# Mutating a minibinder against a Halorientalis dUTPase

The target was deoxyuridine 5'-triphosphate nucleotidohydrolase from Halorientalis.

Target sequence: MFRSGAFLADHLDDLRDSQIQPNGVDLTLGAVFEQESPGRIERGGKTVGDRRELEPDDDEVYHLEPGGYIVRYAERIRIPEEHVGFLYPRSSLLRNSCMLDTAVWDAGYEGRGEGLLEVHHEIELQQGARIAQLTLAAADHEGTYDGSYQRENL

Starting minibinder: SLERRFMFEFGSYHQRLFRKALKYSDEELEEILEKEFERLKKKYPGLSEEFYKDMREHRKFFLDYMKNN

Folding the sequences together gives this model.
Amino acid sequence: MFRSGAFLADHLDDLRDSQIQPNGVDLTLGAVFEQESPGRIERGGKTVGDRRELEPDDDEVYHLEPGGYIVRYAERIRIPEEHVGFLYPRSSLLRNSCMLDTAVWDAGYEGRGEGLLEVHHEIELQQGARIAQLTLAAADHEGTYDGSYQRENL
Amino acid sequence: SLERRFMFEFGSYHQRLFRKALKYSDEELEEILEKEFERLKKKYPGLSEEFYKDMREHRKFFLDYMKNN
């Protein structure tokens, strides 16, 4: 069963009423990062490259040249037990030659989520702008999320 | 669970399709999503009809969301 936006709102912080949609909640741009050093993926481990948090201008606008960025959502997300979260990018990003790569989030995940933003033509993004919508569906679940990014950015 | 596995493939497919969605009409997208749904139902059989109905109804949300955001 897919949950109402009101149900999801009980699991998020820092929402405005306008973010609560009938079938989900809007997530907004909290921060933008640019990678500064290479990461490494091995058969038995991983390291993530260093990153720098970008600063927006005086109007809280990020001016992004083409490239890959990590964005962090402003909202603290908690996926309840026996639920799965589906996160969809705002379609106007795609219409502006950008793609926000999103994820399916498992039960027990808690944190300010992150996504890969592919910028193929320069774009202006205001901090606090809506960039994705989270939906939540009930499902059986045998365990909770306990991966490398649990409670990230809390 | 089989529901969780269904949902992960289902959600991942919609997210991958999102990147390509602008090149398809709504009718083409509905056909594409129905074919994928039937593939997943065959791969993960024996789930409740209510579950399959709810997952299929998510397609309507997906199509509307794409047009209006």
């Amino acid at each position: 069963m897919f949950r109402s936006g009101a149900f999801l709102a009980d699991h998020l912080d820092d929402l405005r009423d306008s973010q609560i949609q009938p079938n989900g909640v809007d997530l907004t741009l909290g921060a933008v990062f640019e990678q500064e050093s290479p990461g490494r993926i091995e058969r038995g481990g991983k390291t993530v490259g260093d990153r720098r948090e970008l600063e927006p201008d005086d109007d809280e606008v990020y001016h992004l040249e083409p490239g890959g960025y990590i964005v962090r959502y402003a909202e603290r997300i908690r996926i309840p037990e026996e639920h799965v979260g589906f996160l969809y990018p705002r379609s106007s990003l795609l219409r502006n030659s950008c793609m926000l790569d999103t994820a399916v989030w498992d039960a027990g995940y808690e944190g300010r989520g992150e996504g890969l933003l592919e910028v193929h033509h320069e774009i202006e993004l205001q901090q606090g702008a809506r960039i994705a919508q989270l939906t939540l569906a009930a499902a059986d679940h045998e365990g909770t999320y306990d991966g490398s990014y649990q409670r990230e950015n809390l | 669970s089989l529901e969780r596995r269904f949902m992960f493939e289902f959600g991942s497919y919609h997210q991958r399709l999102f990147r390509k969605a602008l090149k398809y009409s709504d009718e083409e997208l509905e056909e594409i999503l129905e074919k994928e749904f039937e593939r997943l139902k065959k791969k993960y059989p024996g789930l409740s009809e209510e579950f399959y109905k709810d997952m299929r109804e998510h397609r309507k949300f997906f199509l509307d969301y794409m047009k209006n955001n």

All structures and outcomes here were computed, and none was tested experimentally.

## 1. p.Met7Asn/p.Gln15Val

The double mutation p.Met7Asn/p.Gln15Val, in the binder's first helix, was predicted to be tolerated, without any gain. Met7 had rested against target Val84, Phe86, Ala137 and Ala139, whereas Asn7 hydrogen-bonded to the target backbone at Ala138. Val15 gave up glutamine's hydrogen bonds to target Leu87, Thr102 and Ala103 and lay against Phe86 and Tyr88. The effects may have offset each other. The starting design remained the template, the best design so far on which each variant was built.

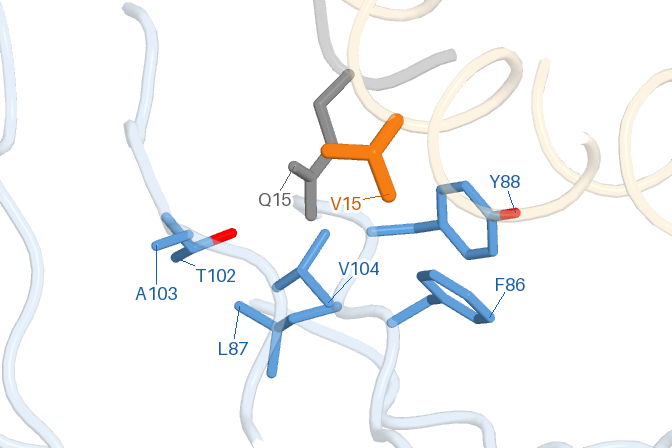
Binder p.Gln15Val, with the old side chain in gray, the new one in orange, and target residues including Phe86, Tyr88 and Ala103 in blue. These views use one predicted model apiece and draw its polar contacts as dashes; the description keeps to bonds found in a majority of the models.

## 2. p.Asp54Asn

In the third helix, p.Asp54Asn scored about level with the template and was not kept. Asp54 had only grazed target Met1 and Phe2, and the neutral amide settled against Met1. The charge at this peripheral position seemed to matter little.

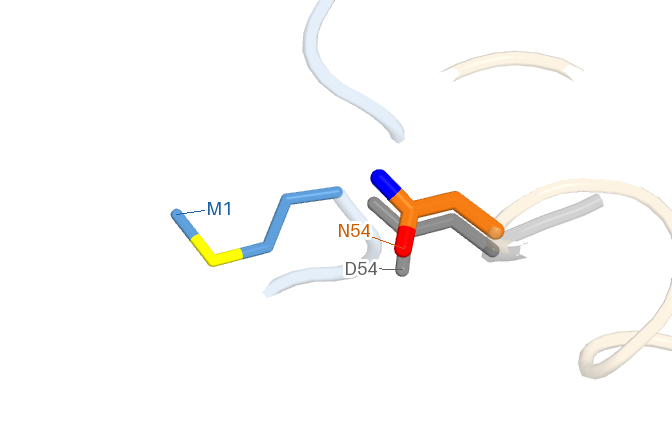
Binder p.Asp54Asn beside target Met1.

## 3. p.Arg19Gln/p.Tyr65Gln

Combining p.Arg19Gln/p.Tyr65Gln was predicted to be severely damaging. In the template, Arg19 of the first helix lay against target Met99 and formed salt bridges with Asp101 and Glu118. Tyr65 of the third helix packed against target Tyr88, Pro89 and Gln133 and hydrogen-bonded to their backbone. The variant could not be placed reliably on the target, so its contacts were unknown, and neither mutation could be blamed alone.

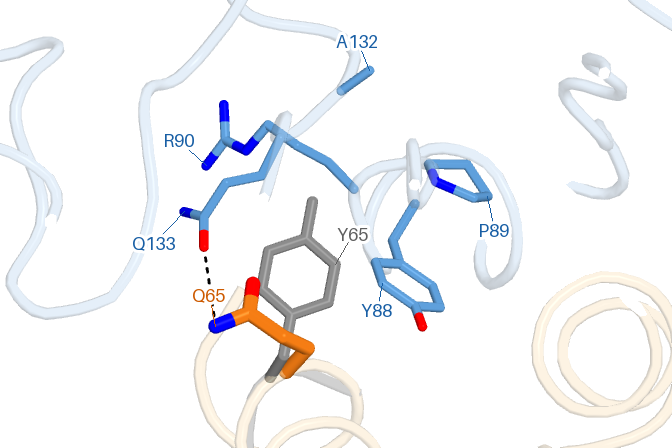
Binder p.Tyr65Gln with target Tyr88, Pro89 and Gln133.

## 4. p.Tyr65Leu

The single mutation p.Tyr65Leu gave a poorer predicted binder. Leucine still touched target Tyr88 and Gln133, but lost Pro89 and the backbone hydrogen bonds. A smaller hydrophobic group was apparently an incomplete substitute for the long, flat tyrosine.

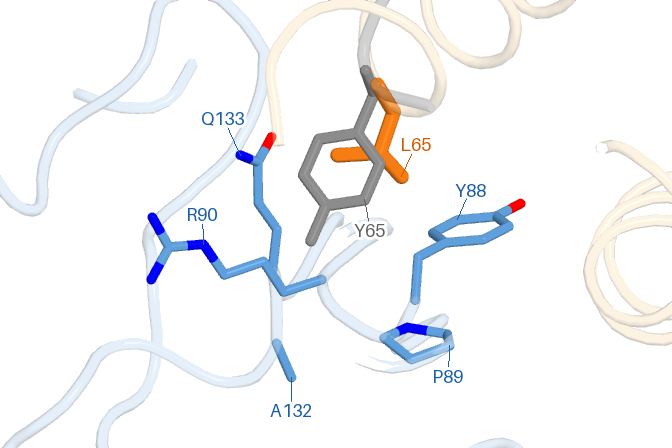
Binder p.Tyr65Leu near target Tyr88, Pro89 and Gln133.

## 5. p.Gly11Asp

Introducing p.Gly11Asp into the first helix was expected to hurt binding. Gly11 had made only glancing contact with target Phe86 and Val104. Aspartate pressed against Phe86 and hydrogen-bonded to target Tyr88, while binder Met7, Phe8 and Phe10 each lost some packing. Crowding, or the cost of burying a charge against a nonpolar surface, may have outweighed the new bond.

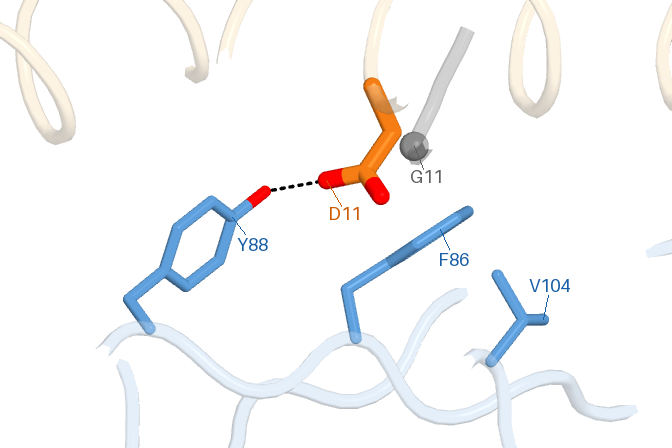
Binder p.Gly11Asp among target Phe86, Tyr88 and Val104.

## 6. p.Gln15Met

With p.Gln15Met, predicted binding was essentially unchanged, and the template stayed. Methionine lay against target Leu87 and Tyr88 without glutamine's hydrogen bonds to Leu87, Thr102 and Ala103. Those bonds may have offered little net benefit, since an amide must give up bonds to water to form them.

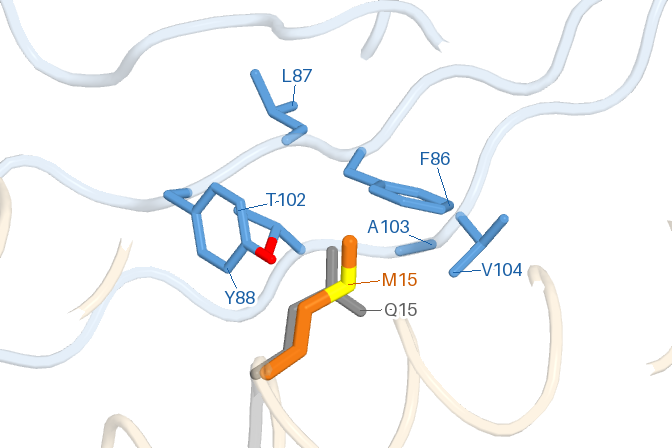
Binder p.Gln15Met with target Leu87, Tyr88, Thr102 and Ala103.

## 7. p.Arg19Tyr/p.Lys67Tyr

The variant p.Arg19Tyr/p.Lys67Tyr scored below the template. Tyr19 contacted target Met99, Leu100 and Asp101 and hydrogen-bonded to the Leu100 backbone, but the salt bridges to Asp101 and Glu118 disappeared. Position 67, in the binder's third helix, hardly reached target Arg95 with either side chain. The missing salt bridges were therefore the likelier cause, although this pair did not separate the effects.

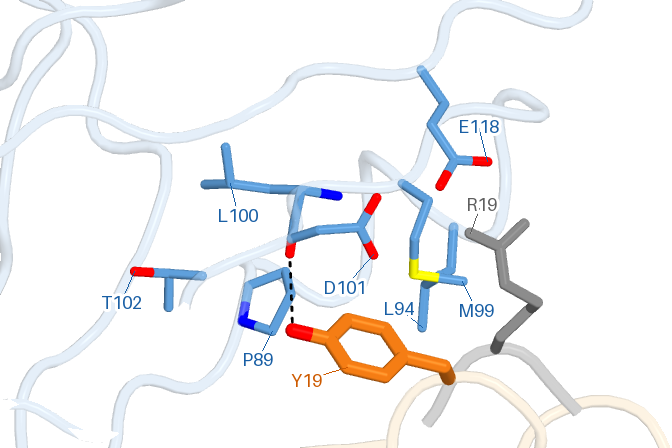
Binder p.Arg19Tyr beside target Met99, Leu100, Asp101 and Glu118.

## 8. p.Glu3Gln

Near the start of the first helix, p.Glu3Gln was predicted to improve binding. Glu3 had hydrogen-bonded to the backbone of target Asp140, which placed negative charges close together. Glutamine kept that bond and packed against target Ala139 and Asp140, and binder Ser1 gained a hydrogen bond to Asp140. Relieving repulsion while preserving side-chain shape was the probable benefit. This variant became the template.

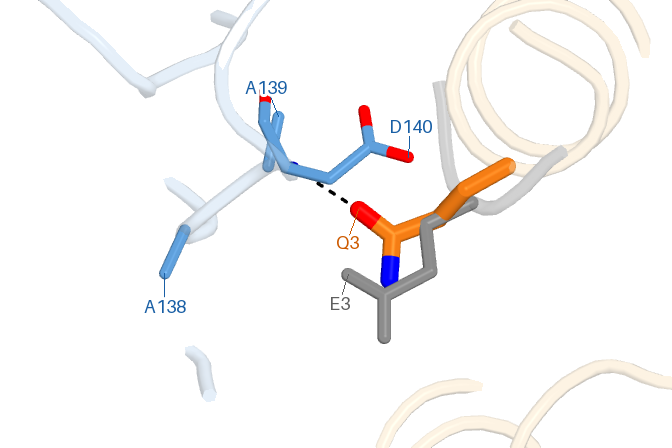
Binder p.Glu3Gln alongside target Ala138, Ala139 and Asp140.

## 9. p.Tyr65Ala

On the new template, p.Tyr65Ala was predicted to impair binding greatly. Alanine only brushed target Tyr88 and Ser91, losing tyrosine's packing and hydrogen bonds with Tyr88, Pro89 and Gln133. The penalty was larger than leucine's had been, suggesting that filling this space mattered.

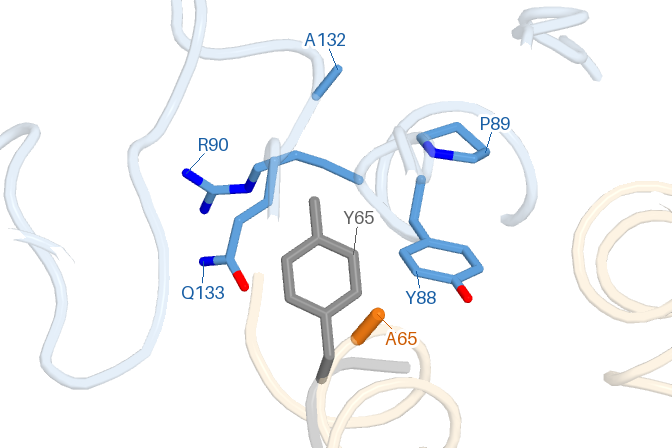
Binder p.Tyr65Ala with target Tyr88, Pro89 and Gln133.

## 10. p.Phe62Ile/p.Tyr65Gln

The third-helix pair p.Phe62Ile/p.Tyr65Gln was predicted to be damaging. Ile62 preserved phenylalanine's contact with target Tyr88, but Gln65 merely skimmed target Ser91 and Gln133. Binder His14 also lost its packing against Tyr88. The other variants at position 65 pointed to the tyrosine's removal as the main cost, without excluding a contribution from Ile62.

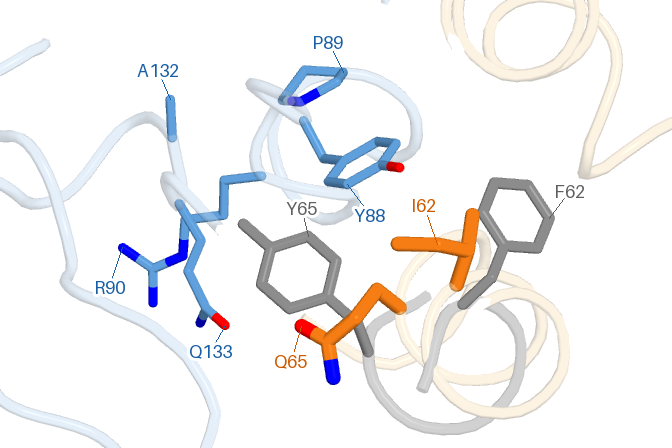
Binder p.Phe62Ile/p.Tyr65Gln near target Tyr88, Pro89 and Gln133.

## 11. p.Phe10Leu

In the first helix, p.Phe10Leu was predicted to be tolerated but offered no advantage, so it was not carried forward. Leucine rested against target Phe86 as phenylalanine had, amid mixed gains and losses nearby. This contact did not appear to require an aromatic ring.

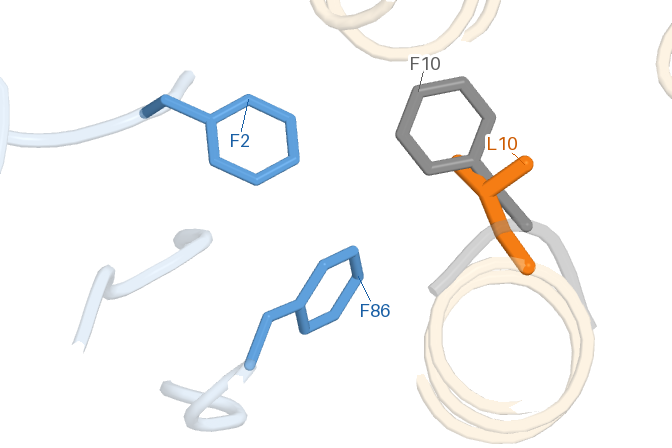
Binder p.Phe10Leu beside target Phe2 and Phe86.

## 12. p.Phe10Tyr

At the same position, p.Phe10Tyr scored below the template. Tyrosine lost the packing against target Phe86 and found no lasting contact, while binder Gln3 lost its hydrogen bond to target Asp140. Given that leucine had been tolerated, the added hydroxyl was probably too polar or too bulky for this spot.

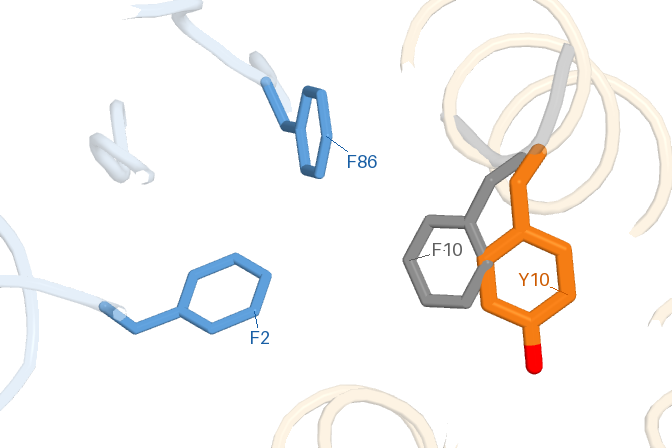
Binder p.Phe10Tyr beside target Phe2 and Phe86.

## 13. p.Arg19Leu

The p.Arg19Leu variant was a much poorer predicted binder. Leucine retained the contact with target Met99 but could not form salt bridges with Asp101 and Glu118. Nothing was lost elsewhere, which made this good evidence that arginine's charge pairing was its important contribution.

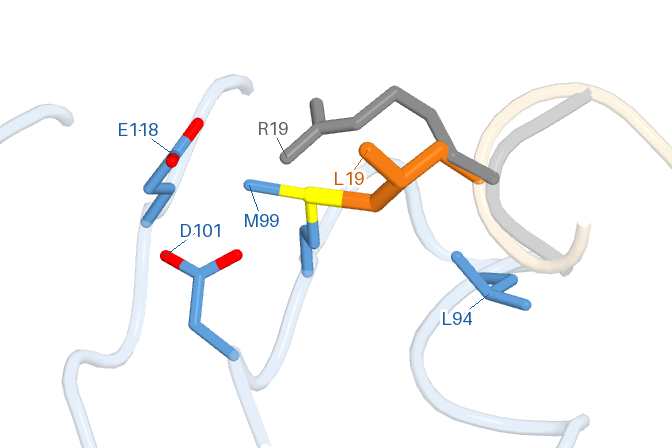
Binder p.Arg19Leu with target Met99, Asp101 and Glu118.

## 14. p.Arg19Tyr

Made alone, p.Arg19Tyr scored far below the template. The ring lay against target Leu94 and Met99, leaving Asp101 and Glu118 without their positive partner. Extra nonpolar contact apparently could not compensate. The drop was larger than in variant 7, but both the template and binder position 67 differed, so the reason for that was unclear.

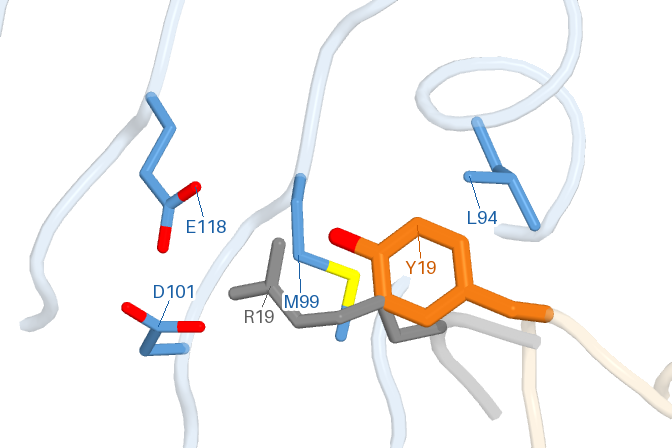
Binder p.Arg19Tyr with target Leu94, Met99, Asp101 and Glu118.

## 15. p.Phe62Thr

The mutation p.Phe62Thr was expected neither to help nor to hurt, and was not adopted. Threonine still reached target Tyr88, so a large ring seemed optional here. Binder Tyr65 lost its hydrogen bonds to the backbone of target Tyr88 and Pro89 while gaining contact with Arg90, hinting that its packing mattered more than those particular bonds.

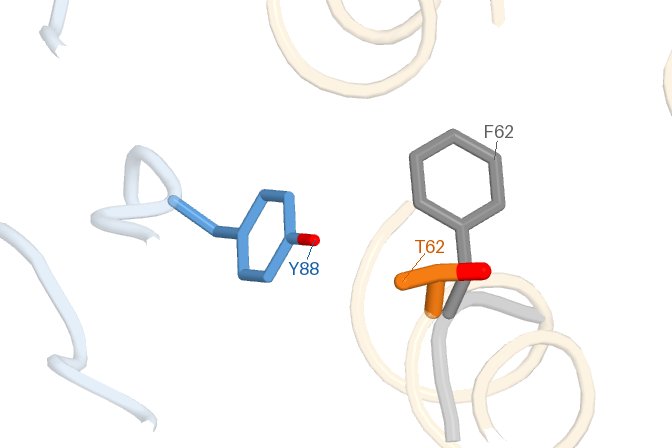
Binder p.Phe62Thr next to target Tyr88.

## 16. p.Met7Leu/p.Gln15Leu

Together, p.Met7Leu/p.Gln15Leu were predicted to be advantageous. Leu7 kept methionine's contacts with target Val84, Ala137 and Ala139, though not Phe86. Leu15 stayed against target Tyr88 and Ala103 without glutamine's hydrogen bonds to the backbone, and binder Phe18 gained contact with Tyr88.

Leucine favors helices and is easier to bury than an amide, and either property could have helped. Neither mutation was tried alone, so the credit belonged to the pair. Both joined Gln3 in the template.

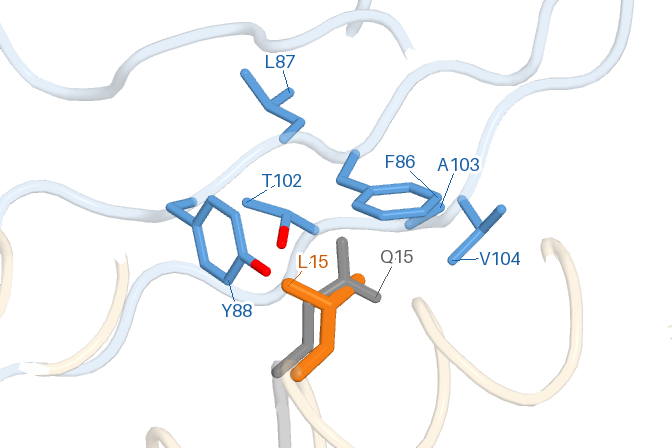
Binder p.Gln15Leu among target Leu87, Tyr88 and Ala103.

## 17. p.Met66Phe

Near the end of the third helix, p.Met66Phe scored above the template and was carried forward. Both side chains touched target Ser91, and the binder backbone here hydrogen-bonded to Ser91 and Arg95 in either case. Farther away, binder Asp54 gained contacts with target Met1 and Phe2, while some other contacts were lost. These changes did not clearly explain the improvement.

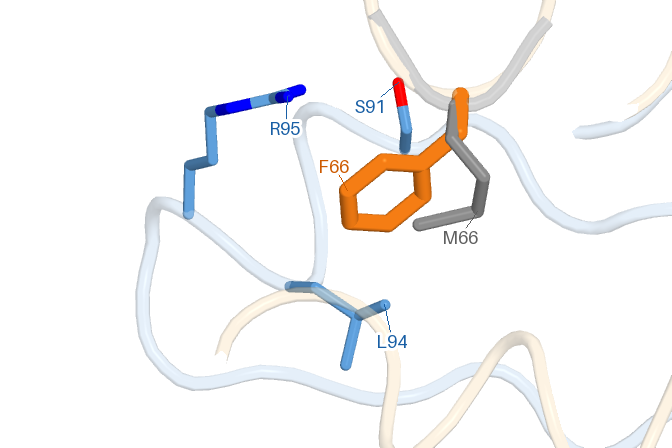
Binder p.Met66Phe near target Ser91, Leu94 and Arg95.

## 18. p.Phe61Ala

The third-helix mutation p.Phe61Ala was predicted to impair binding. Phe61 had spanned target Asn23, Tyr88 and Thr135, whereas alanine reached only Asn23. Binder Gln3 and Phe8 also lost some packing, so the ring may have helped seat the binder as well as covering its own patch.

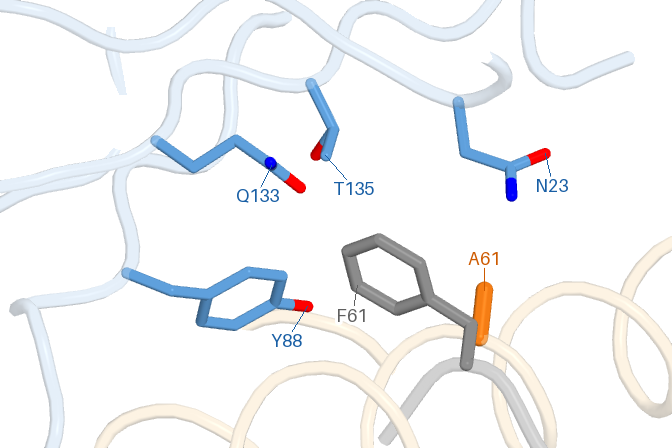
Binder p.Phe61Ala with target Asn23, Tyr88 and Thr135.

## 19. p.Arg19Asn/p.Phe61His

Pairing p.Arg19Asn/p.Phe61His was expected to hurt binding severely. Asn19 touched target Met99 but lost the salt bridges. His61 kept target Asn23 and hydrogen-bonded to Gln133, but no longer covered Tyr88 or Thr135. Earlier variants suggested that both losses could be costly, though their shares here were unresolved.

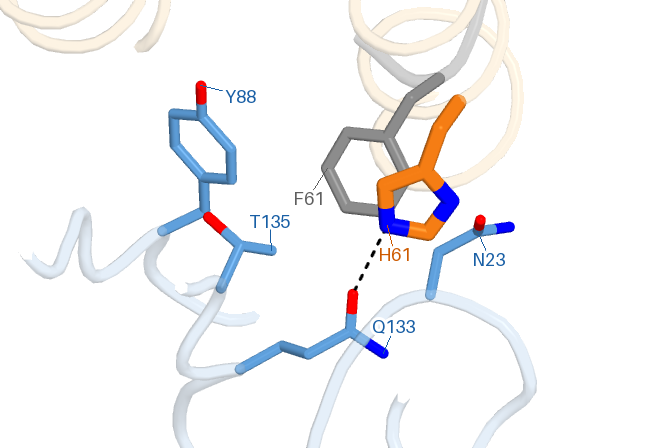
Binder p.Phe61His with target Asn23, Tyr88, Gln133 and Thr135.

## The best design and what the predictions favor

The best design was variant 17, carrying p.Glu3Gln/p.Met7Leu/p.Gln15Leu/p.Met66Phe. It was a far better predicted binder than the starting design, and its interface was modelled with confidence.

Final sequence: SLQRRFLFEFGSYHLRLFRKALKYSDEELEEILEKEFERLKKKYPGLSEEFYKDMREHRKFFLDYFKNN

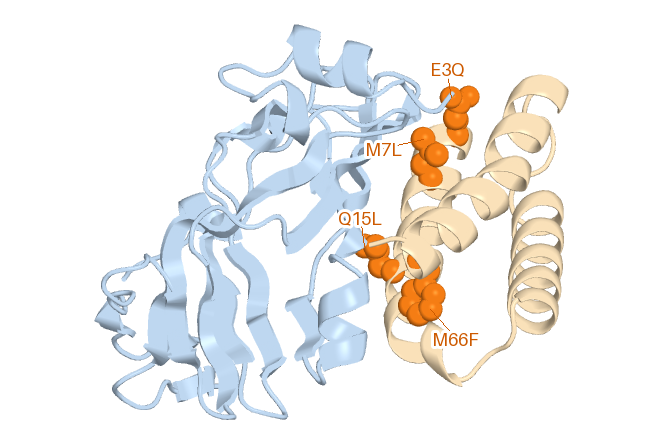
The whole final complex, with the target in pale blue, the binder in pale orange and the mutated side chains as orange spheres.

The predictions most clearly favor keeping binder Arg19, Tyr65 and Phe61. Position 19 calls for a long, positive side chain that reaches target Asp101 and Glu118, and every variant with a neutral residue there fared worse. Position 65 prefers tyrosine against target Tyr88, Pro89 and Gln133, while position 61 prefers a nonpolar ring across target Asn23, Tyr88 and Thr135.

Along the binder's first helix, the predictions favor neutral Gln3 beside target Asp140, along with the leucine pair, Leu7 against target Val84, Ala137 and Ala139 and Leu15 against target Tyr88 and Ala103. Binder position 10 accepts phenylalanine or leucine against target Phe86. In the third helix, phenylalanine is preferred to methionine at 66 for reasons the contacts leave open, while 54 tolerates asparagine and 62 threonine.

The changes to avoid in the binder, by these predictions, are an acidic residue at 3, aspartate in place of Gly11, tyrosine at 10, smaller side chains at 61 or 65, and loss of the positive charge at 19.